# Reshaping a minibinder against a nucleotide pyrophosphohydrolase

The surface that this 94-residue minibinder covers on its target, a nucleotide pyrophosphohydrolase, is formed mostly by helices and mixes aliphatic and aromatic patches with charged side chains. The binder's first two helices lie across it.

Target sequence: MSIVRQLYDNTLQELADAKRVNDVEEIIFLQGRVSAFEDVLAVNDMEIREGRYWSKEDKDSFVVKALQKEANILITYLHNPHTYAYYDLGGMKKTCQRLKSIKSALEKYNHTAEELSEEIEDLDRRIKRREEQ

Starting binder sequence: SNLSKNDLRFILVLEVVYGMQFYLRYKIFNSIDDDDLDEYQKDLEIIADFGINAIISFYENGDFEEPLKEFKERAKGSKRLQKVVGIFDSIMKI

The two are predicted to dock like this:
């Protein structure tokens, strides 16, 4: 059994224990951790790759996927009118800075992010309009 | 060579960060009238900053020691993030 599978199984047990005593905050945190392990085990074929050598290409691919996921989450946040990033100027600016950092990192991996660039440009225009008011 | 301990730690830390970001954003989306909304947003800011900085540091330096130290310092005011610190401490012992 791979070490990642062992840690996942342990986390599932912690979740079962939290549910038994109805510790709602602990349940929410453990559900987050369980979801993260499931993404690793399913999406990146980590269980199949356990015990293999990680090449530079494997590391770069994992980093690119992680950056893309974070950017997509932030973009989703930007388009939800109930979020701080949607309605607050400070929140918009922080999100813009984060997206620019992600774009810069993706470019270091020779990965063009055209959709991300379009979102950043739109966000810059939204920020500028708000500052002029 | 085998998967390094630092590579394994990075994978596990990052996936916890990702999962926690997903659940905090879910709570914010579904908790419009929740008195805890400001705490969720503050926690999300702290963990999201760490996630991005850890990825960049891992690429540039092969570790994420400095981002982790900064995260632990910022997390001191949050019971929720202190639980995440405990999870990270366990991961770093692998």
């Amino acid at each position: 059994m791979s070490i990642v599978r062992q840690l996942y199984d342990n986390t599932l047990q912690e979740l079962a224990d939290a549910k038994r005593v109805n510790d709602v905050e602990e349940i929410i945190f453990l559900q987050g951790r369980v979801s993260a392990f499931e993404d690793v085990l399913a999406v990146n074929d980590m269980e199949i790759r356990e015990g293999r050598y990680w090449s530079k290409e494997d590391k770069d691919s994992f980093v690119v996927k992680a950056l893309q996921k974070e950017a997509n989450i932030l973009i989703t946040y930007l388009h939800n009118p109930h979020t701080y990033a949607y309605y607050d100027l400070g929140g918009m600016k922080k999100t813009c800075q984060r997206l620019k950092s992600i774009k810069s990192a993706l470019e270091k991996y020779n990965h063009t992010a055209e959709e991300l660039s379009e979102e950043i440009e739109d966000l810059d225009r939204r920020i500028k309009r708000r500052e002029e008011q | 060579s085998n998967l390094s301990k630092n590579d394994l730690r990075f994978i596990l830390v990052l996936e916890v960060v990702y999962g926690m970001q997903f659940y905090l954003r879910y709570k914010i989306f579904n908790s419009i009238d929740d008195d805890d909304l400001d705490e969720y947003q503050k926690d999300l800011e702290i963990i999201a900053d760490f996630g991005i900085n850890a990825i960049i540091s891992f690429y540039e330096n092969g570790d994420f020691e400095e981002p982790l130290k900064e995260f632990k310092e910022r997390a001191k005011g949050s019971k929720r993030l202190q639980k995440v610190v405990g999870i990270f401490d366990s991961i770093m012992k692998i």

All structures and effects on binding described here come from computational prediction, not laboratory measurement.

## Trial 1: E15S

Binder Glu15, in helix 1, rests against target Ala36. What happens when a small, neutral serine takes its place?

The variant is predicted to bind far more tightly than the starting design. Ser15 hydrogen-bonds to target Arg33 and sits against both Arg33 and Phe37. A short hydroxyl side chain probably fits here better than a long, charged one. E15S is kept.

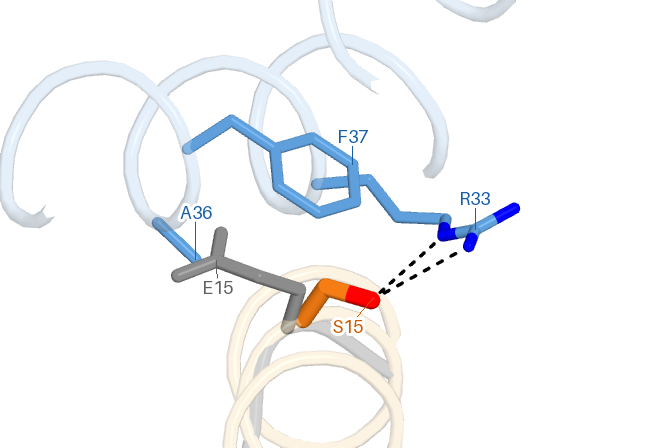
E15S with target Arg33, Ala36 and Phe37, showing the old side chain in gray, the new in orange and target residues in blue. These views use one predicted model apiece and draw its polar contacts as dashes; the description keeps to bonds found in a majority of the models.

## Trial 2: Y26F

Further along helix 1, binder Tyr26 covers target Val24 and Ile28. How does the design fare with the ring but without its hydroxyl?

It is predicted to bind far more weakly than the best design so far, and no reliable pose emerges. The hydroxyl appears important, although the nonpolar contacts do not explain why. Tyr26 stays.

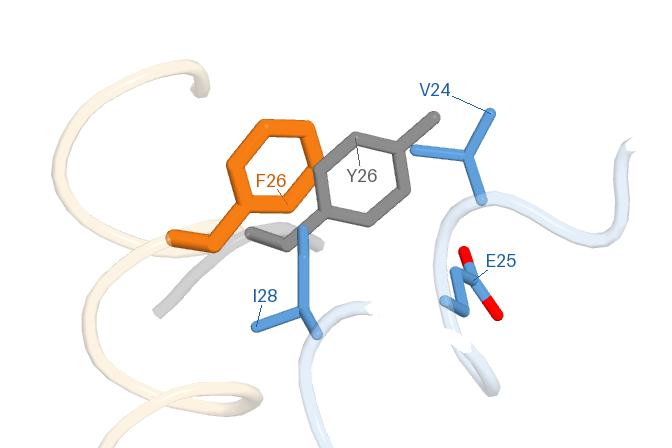
Y26F with target Val24, Glu25 and Ile28.

## Trial 3: F22Y

Binder Phe22, in helix 1, lies against target Ile28, Gln31 and Gly32. What does adding a hydroxyl do?

Predicted binding is about the same. Tyr22 keeps those contacts and hydrogen-bonds to target Ser35, a bond that may merely repay the cost of taking the hydroxyl out of water. The replacement is set aside.

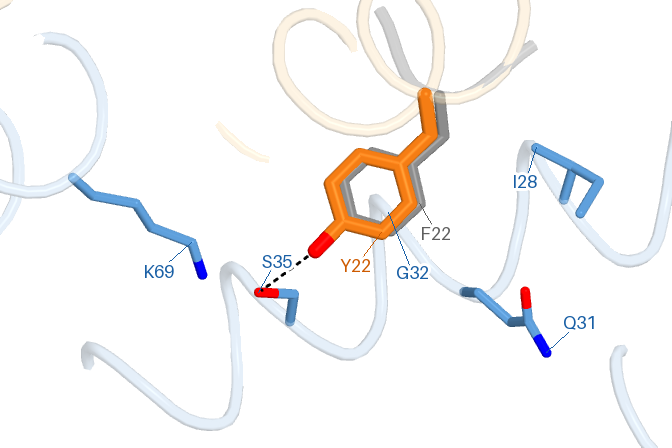
F22Y with target Ile28, Gln31, Gly32 and Ser35.

## Trial 4: I55S

In helix 2, binder Ile55 meets target Val63, Ala66 and Leu67. What follows from putting serine here?

The prediction is for much weaker binding, and the binder cannot be placed with confidence. Serine is probably too small and polar to cover this hydrophobic patch. Ile55 remains.

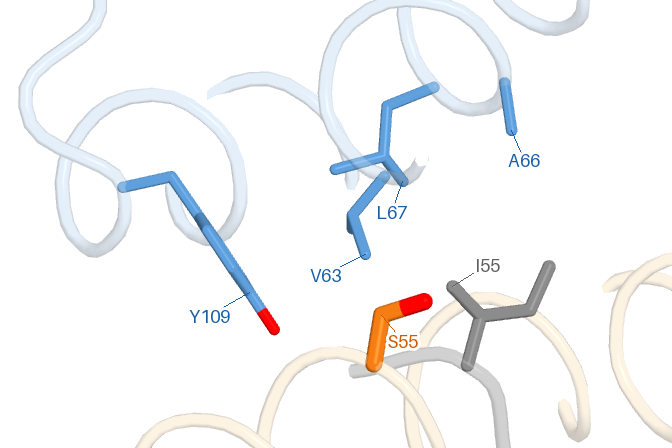
I55S with target Val63, Ala66 and Leu67.

## Trial 5: Y59G

Binder Tyr59, in helix 2, hydrogen-bonds to target Asp60 and also leans on Val63 and Tyr109. What is the effect of removing its side chain?

This design is predicted to bind far more tightly. Gly59 only grazes target Val63 and Tyr109, but neighboring binder Phe58 now reaches target Trp54 and Lys59. Despite its contacts, the bulky tyrosine may have kept the helix from settling. Y59G is carried forward.

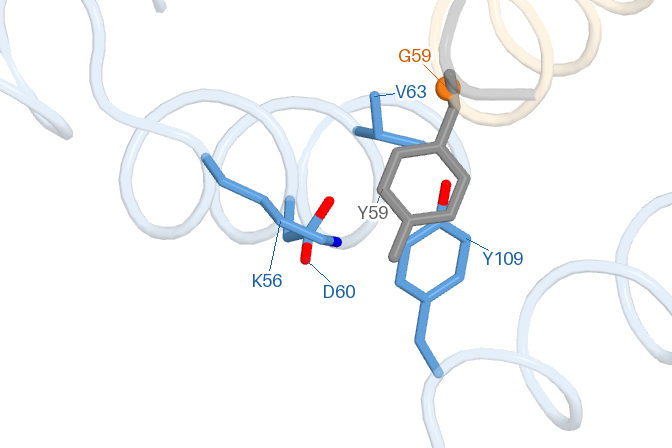
Y59G with target Asp60, Val63 and Tyr109.

## Trial 6: L3V

Leu3, in the binder's opening loop, rests on target Trp54. How does the shorter valine compare?

With valine, the binder is expected to bind more weakly. Val3 loses target Trp54 and just brushes Tyr53, suggesting that it offers little in exchange for leucine's contact with the ring. Leu3 is retained.

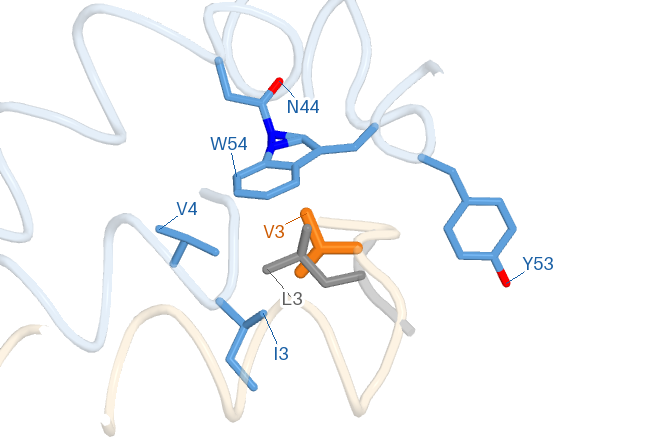
L3V with target Tyr53 and Trp54.

## Trial 7: Y23K

Binder Tyr23, in helix 1, touches target Glu25. What comes of placing a lysine beside that acid?

Modelled binding hardly changes. Lys23 contacts target Glu25 and Phe29 without forming a salt bridge, so it seems to trade one surface contact for a comparable one. Tyr23 stays.

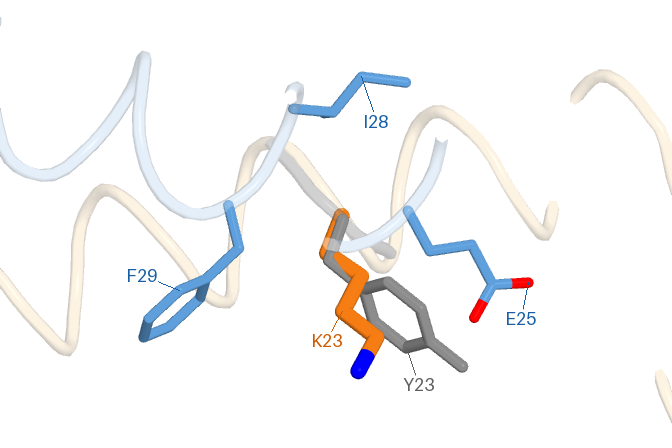
Y23K with target Glu25 and Phe29.

## Trial 8: S15D and G19Y

Binder Ser15 engages target Arg33 and Phe37, while binder Gly19, a turn away, skims target Phe29, Gly32 and Arg33. What if they become aspartate and tyrosine?

The pair is predicted to bind far more weakly. Asp15 meets target Val40 instead of bonding to Arg33, and Tyr19 lies on target Gly32, Ser35 and Ala36, hydrogen-bonding to Ser35. Binder Ile11, Leu12 and Tyr18 lose their respective contacts with target Phe37, Leu7 and Gly32. The charge, the bulk or both may displace helix 1. Neither replacement is kept.

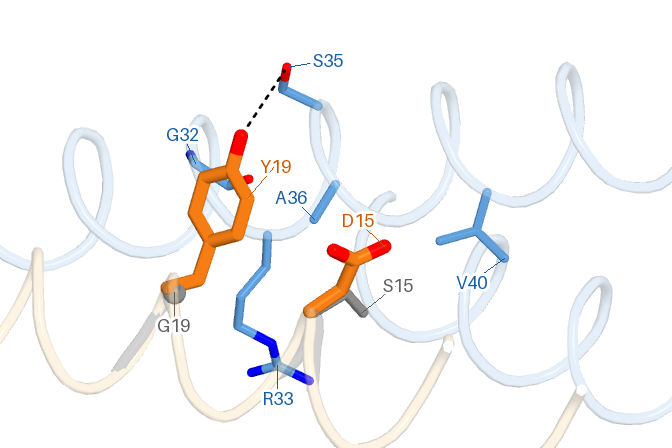
S15D and G19Y with target Gly32, Arg33, Ser35, Ala36 and Val40.

## Trial 9: L8F

Early in helix 1, binder Leu8 sits against target Ile3. How does a larger, aromatic side chain do?

Binding is predicted to weaken. Phe8 touches target Leu7 as well as Ile3, and binder Tyr18 gains a hydrogen bond to target Glu70, so the contacts do not account for the result. Leu8 remains.

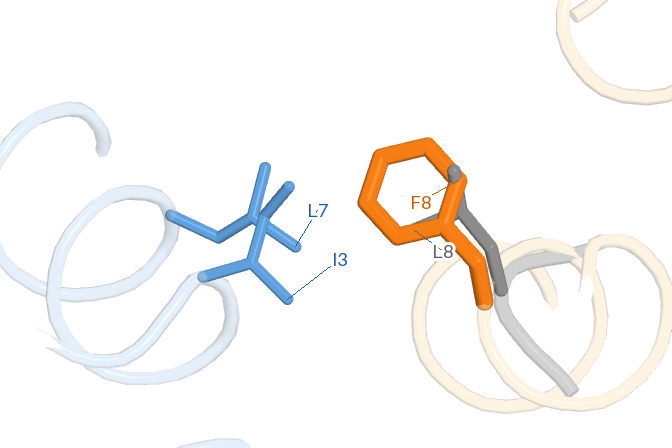
L8F with target Ile3 and Leu7.

## Trial 10: S15E and G19A

Binder Ser15 bonds to target Arg33, and binder Gly19 lies lightly over target Gly32. What do glutamate and alanine do in their places?

The variant is computed to bind far more weakly. Glu15 returns to target Ala36, close to the negative charge of Asp39, while Ala19 presses on target Gly32. Binder Ile11 and Tyr18 again lose contacts. Charge repulsion and the lost serine bond plausibly contribute, in line with trial 1, but alanine's share is unknown. Both replacements are dropped.

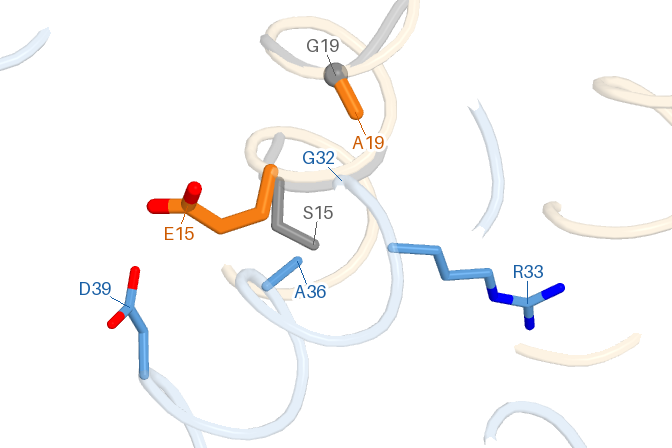
S15E and G19A with target Gly32, Arg33, Ala36 and Asp39.

## Trial 11: F22Y and L44F

Binder Phe22 covers target Ile28, Gln31 and Gly32, whereas binder Leu44, in helix 2, has no consistent partner. What results from tyrosine at 22 together with phenylalanine at 44?

The combination is predicted to bind more tightly than the best design so far. Tyr22 adds target Ile73 to its contacts, and Phe44 settles against target Ile73, Leu74 and Tyr77. Binder Gln21 also reaches Ile73 and hydrogen-bonds to target Glu70. Since F22Y alone made little difference in an earlier design, the new ring on this hydrophobic patch may be responsible, though the two could cooperate. Both are carried forward.

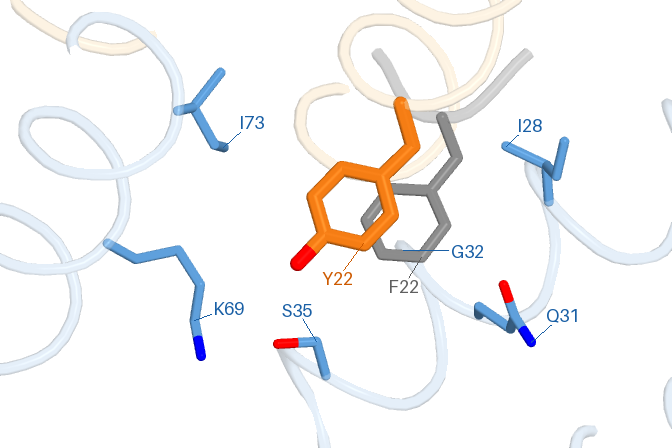
F22Y with target Ile28, Gln31, Gly32 and Ile73.

## Trial 12: Y23H

Binder Tyr23 still lies against target Glu25. Does histidine's smaller polar ring make a difference?

There is no appreciable change in predicted binding. His23 keeps the contact and hydrogen-bonds to Glu25, but competition from water may leave that bond worth little. Tyr23 is retained.

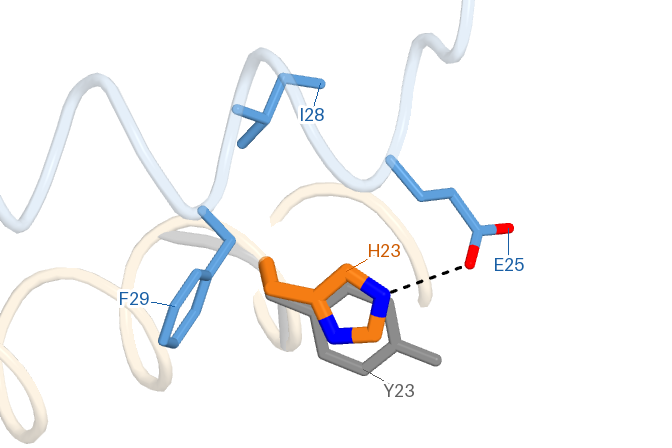
Y23H with target Glu25, Ile28 and Phe29.

## Trial 13: Y18R and F44I

Binder Tyr18, in helix 1, touches target Gly32, Ala36 and Lys69, and binder Phe44 covers target Ile73, Leu74 and Tyr77. How do arginine and isoleucine compare?

The design is expected to bind about as tightly as before. Arg18 keeps the tyrosine's contacts, hydrogen-bonds to target Ser35 and forms salt bridges with Asp39 and Glu70, though it lies near positive Lys69. Ile44 reaches only target Tyr77. Polar gains may offset lost packing, or both effects may be small. Neither replacement is adopted.

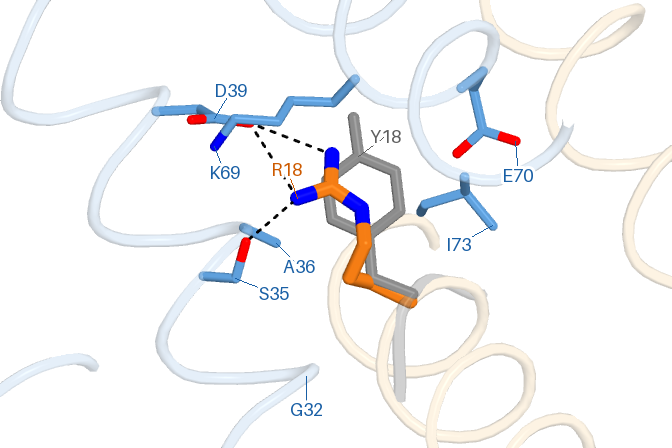
Y18R with target Ser35, Asp39, Lys69 and Glu70.

## Trial 14: S1Y

Ser1, at the binder's tip, makes only glancing contact with target Met1, Ser2 and Ile3. What does a tyrosine do here?

Predicted binding stays roughly level. Tyr1 lies against target Asn44, Arg52 and Trp54, but pinning down a flexible chain end may cost as much as these contacts provide. Ser1 stays.

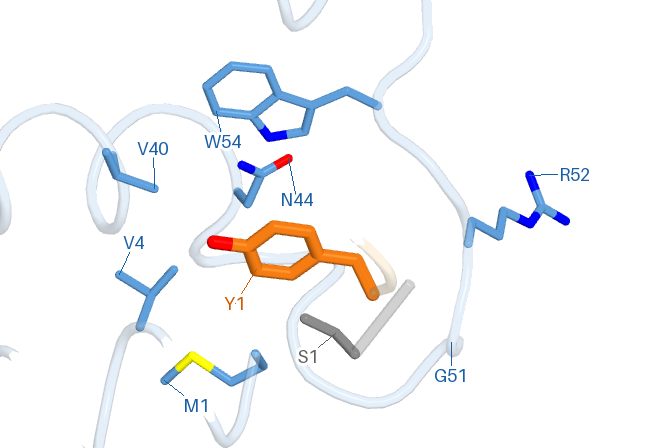
S1Y with target Met1, Asn44, Arg52 and Trp54.

## Trial 15: R25M

Binder Arg25, in helix 1, leans on target Thr76. What happens with uncharged methionine?

The two designs are predicted to bind about equally. Met25 spreads over target Ile73, Thr76 and Tyr77, so neither the charge nor the wider contact seems decisive. Arg25 remains.

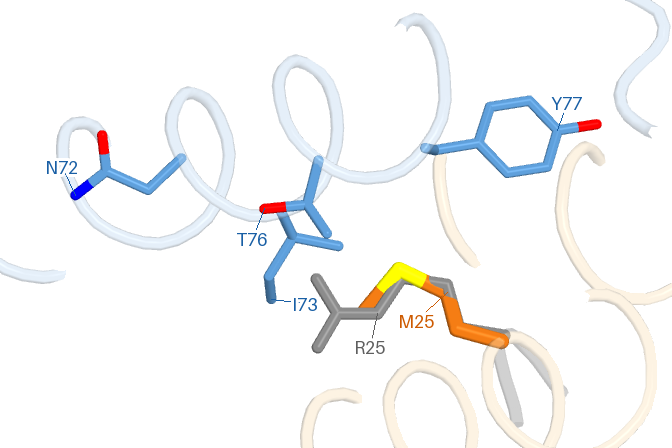
R25M with target Ile73, Thr76 and Tyr77.

## Trial 16: Y18K

Binder Tyr18 spans target Gly32, Ala36 and Lys69. How does lysine fare here, with binder Phe44 left in place?

Computed binding is essentially unchanged. Lys18 keeps target Gly32 and Ala36 and forms a salt bridge with Glu70, while binder Ile11 and Phe44 lose target Phe62 and Leu74, respectively. As with arginine, a long side chain may cover this spot about as well as the ring. Tyr18 is kept.

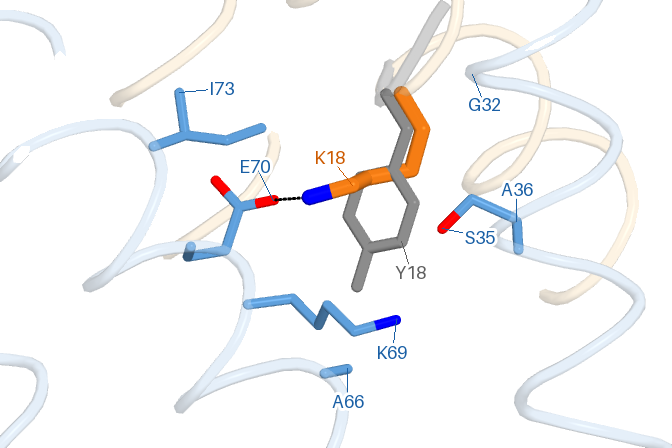
Y18K with target Gly32, Ala36, Lys69 and Glu70.

## Trial 17: L3K

Binder Leu3 contacts target Trp54 from the opening loop. What follows when it becomes lysine?

The variant is predicted to bind much like the best design so far. Lys3 leaves target Trp54 and lies along Tyr53. Its long chain may provide a substitute contact that valine could barely make. The replacement is not taken up.

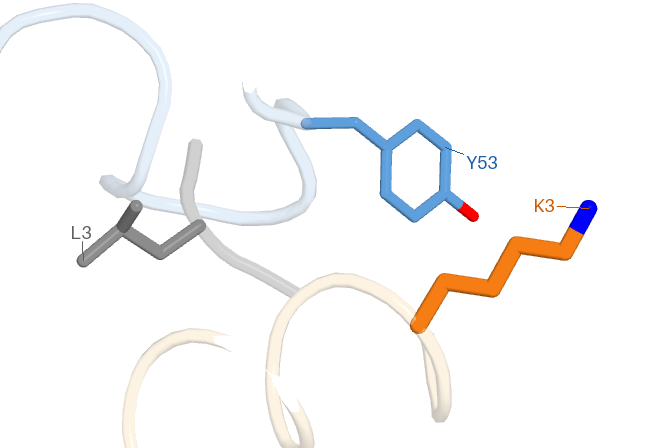
L3K with target Tyr53.

## The resulting design

The best design overall comes from trial 11 and carries E15S, F22Y, L44F and Y59G. It is predicted to bind far more tightly than the start, with a confidently modelled interface.

Final binder sequence: SNLSKNDLRFILVLSVVYGMQYYLRYKIFNSIDDDDLDEYQKDFEIIADFGINAIISFGENGDFEEPLKEFKERAKGSKRLQKVVGIFDSIMKI

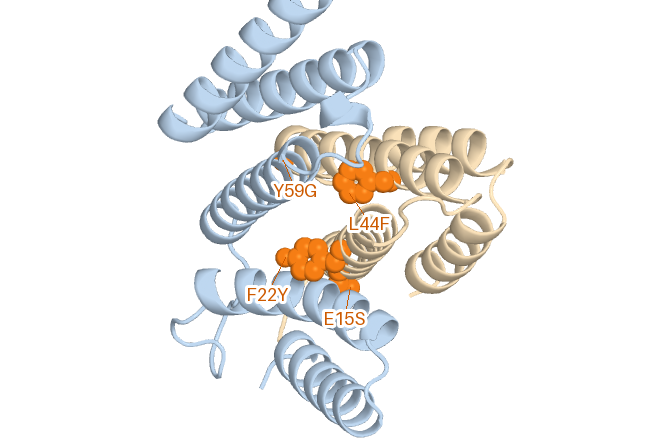
The whole final complex, with the target in pale blue, the binder in pale orange and side chains that differ from the start as orange spheres.

## What this target wants from a binder

In binder helix 1, the predictions favor a small, neutral hydrogen-bonding residue at 15, facing target Arg33 and Phe37, and tyrosine at 26, over target Val24 and Ile28. Leucine is preferred to phenylalanine at 8. In helix 2, they favor hydrophobic Ile55 on target Val63, Ala66 and Leu67, and glycine over tyrosine at 59. Binder Tyr22 and Phe44 are favored as a pair around target Ile73.

The predictions argue against serine at binder position 55, phenylalanine at 26, valine at 3 and an acid at 15. Gly19 is the cautious choice, although larger residues appear there only alongside an acid at 15. Positions 1, 18, 23 and 25 tolerate the replacements tried, but their added contacts, hydrogen bonds and salt bridges bring no clear gain in predicted binding.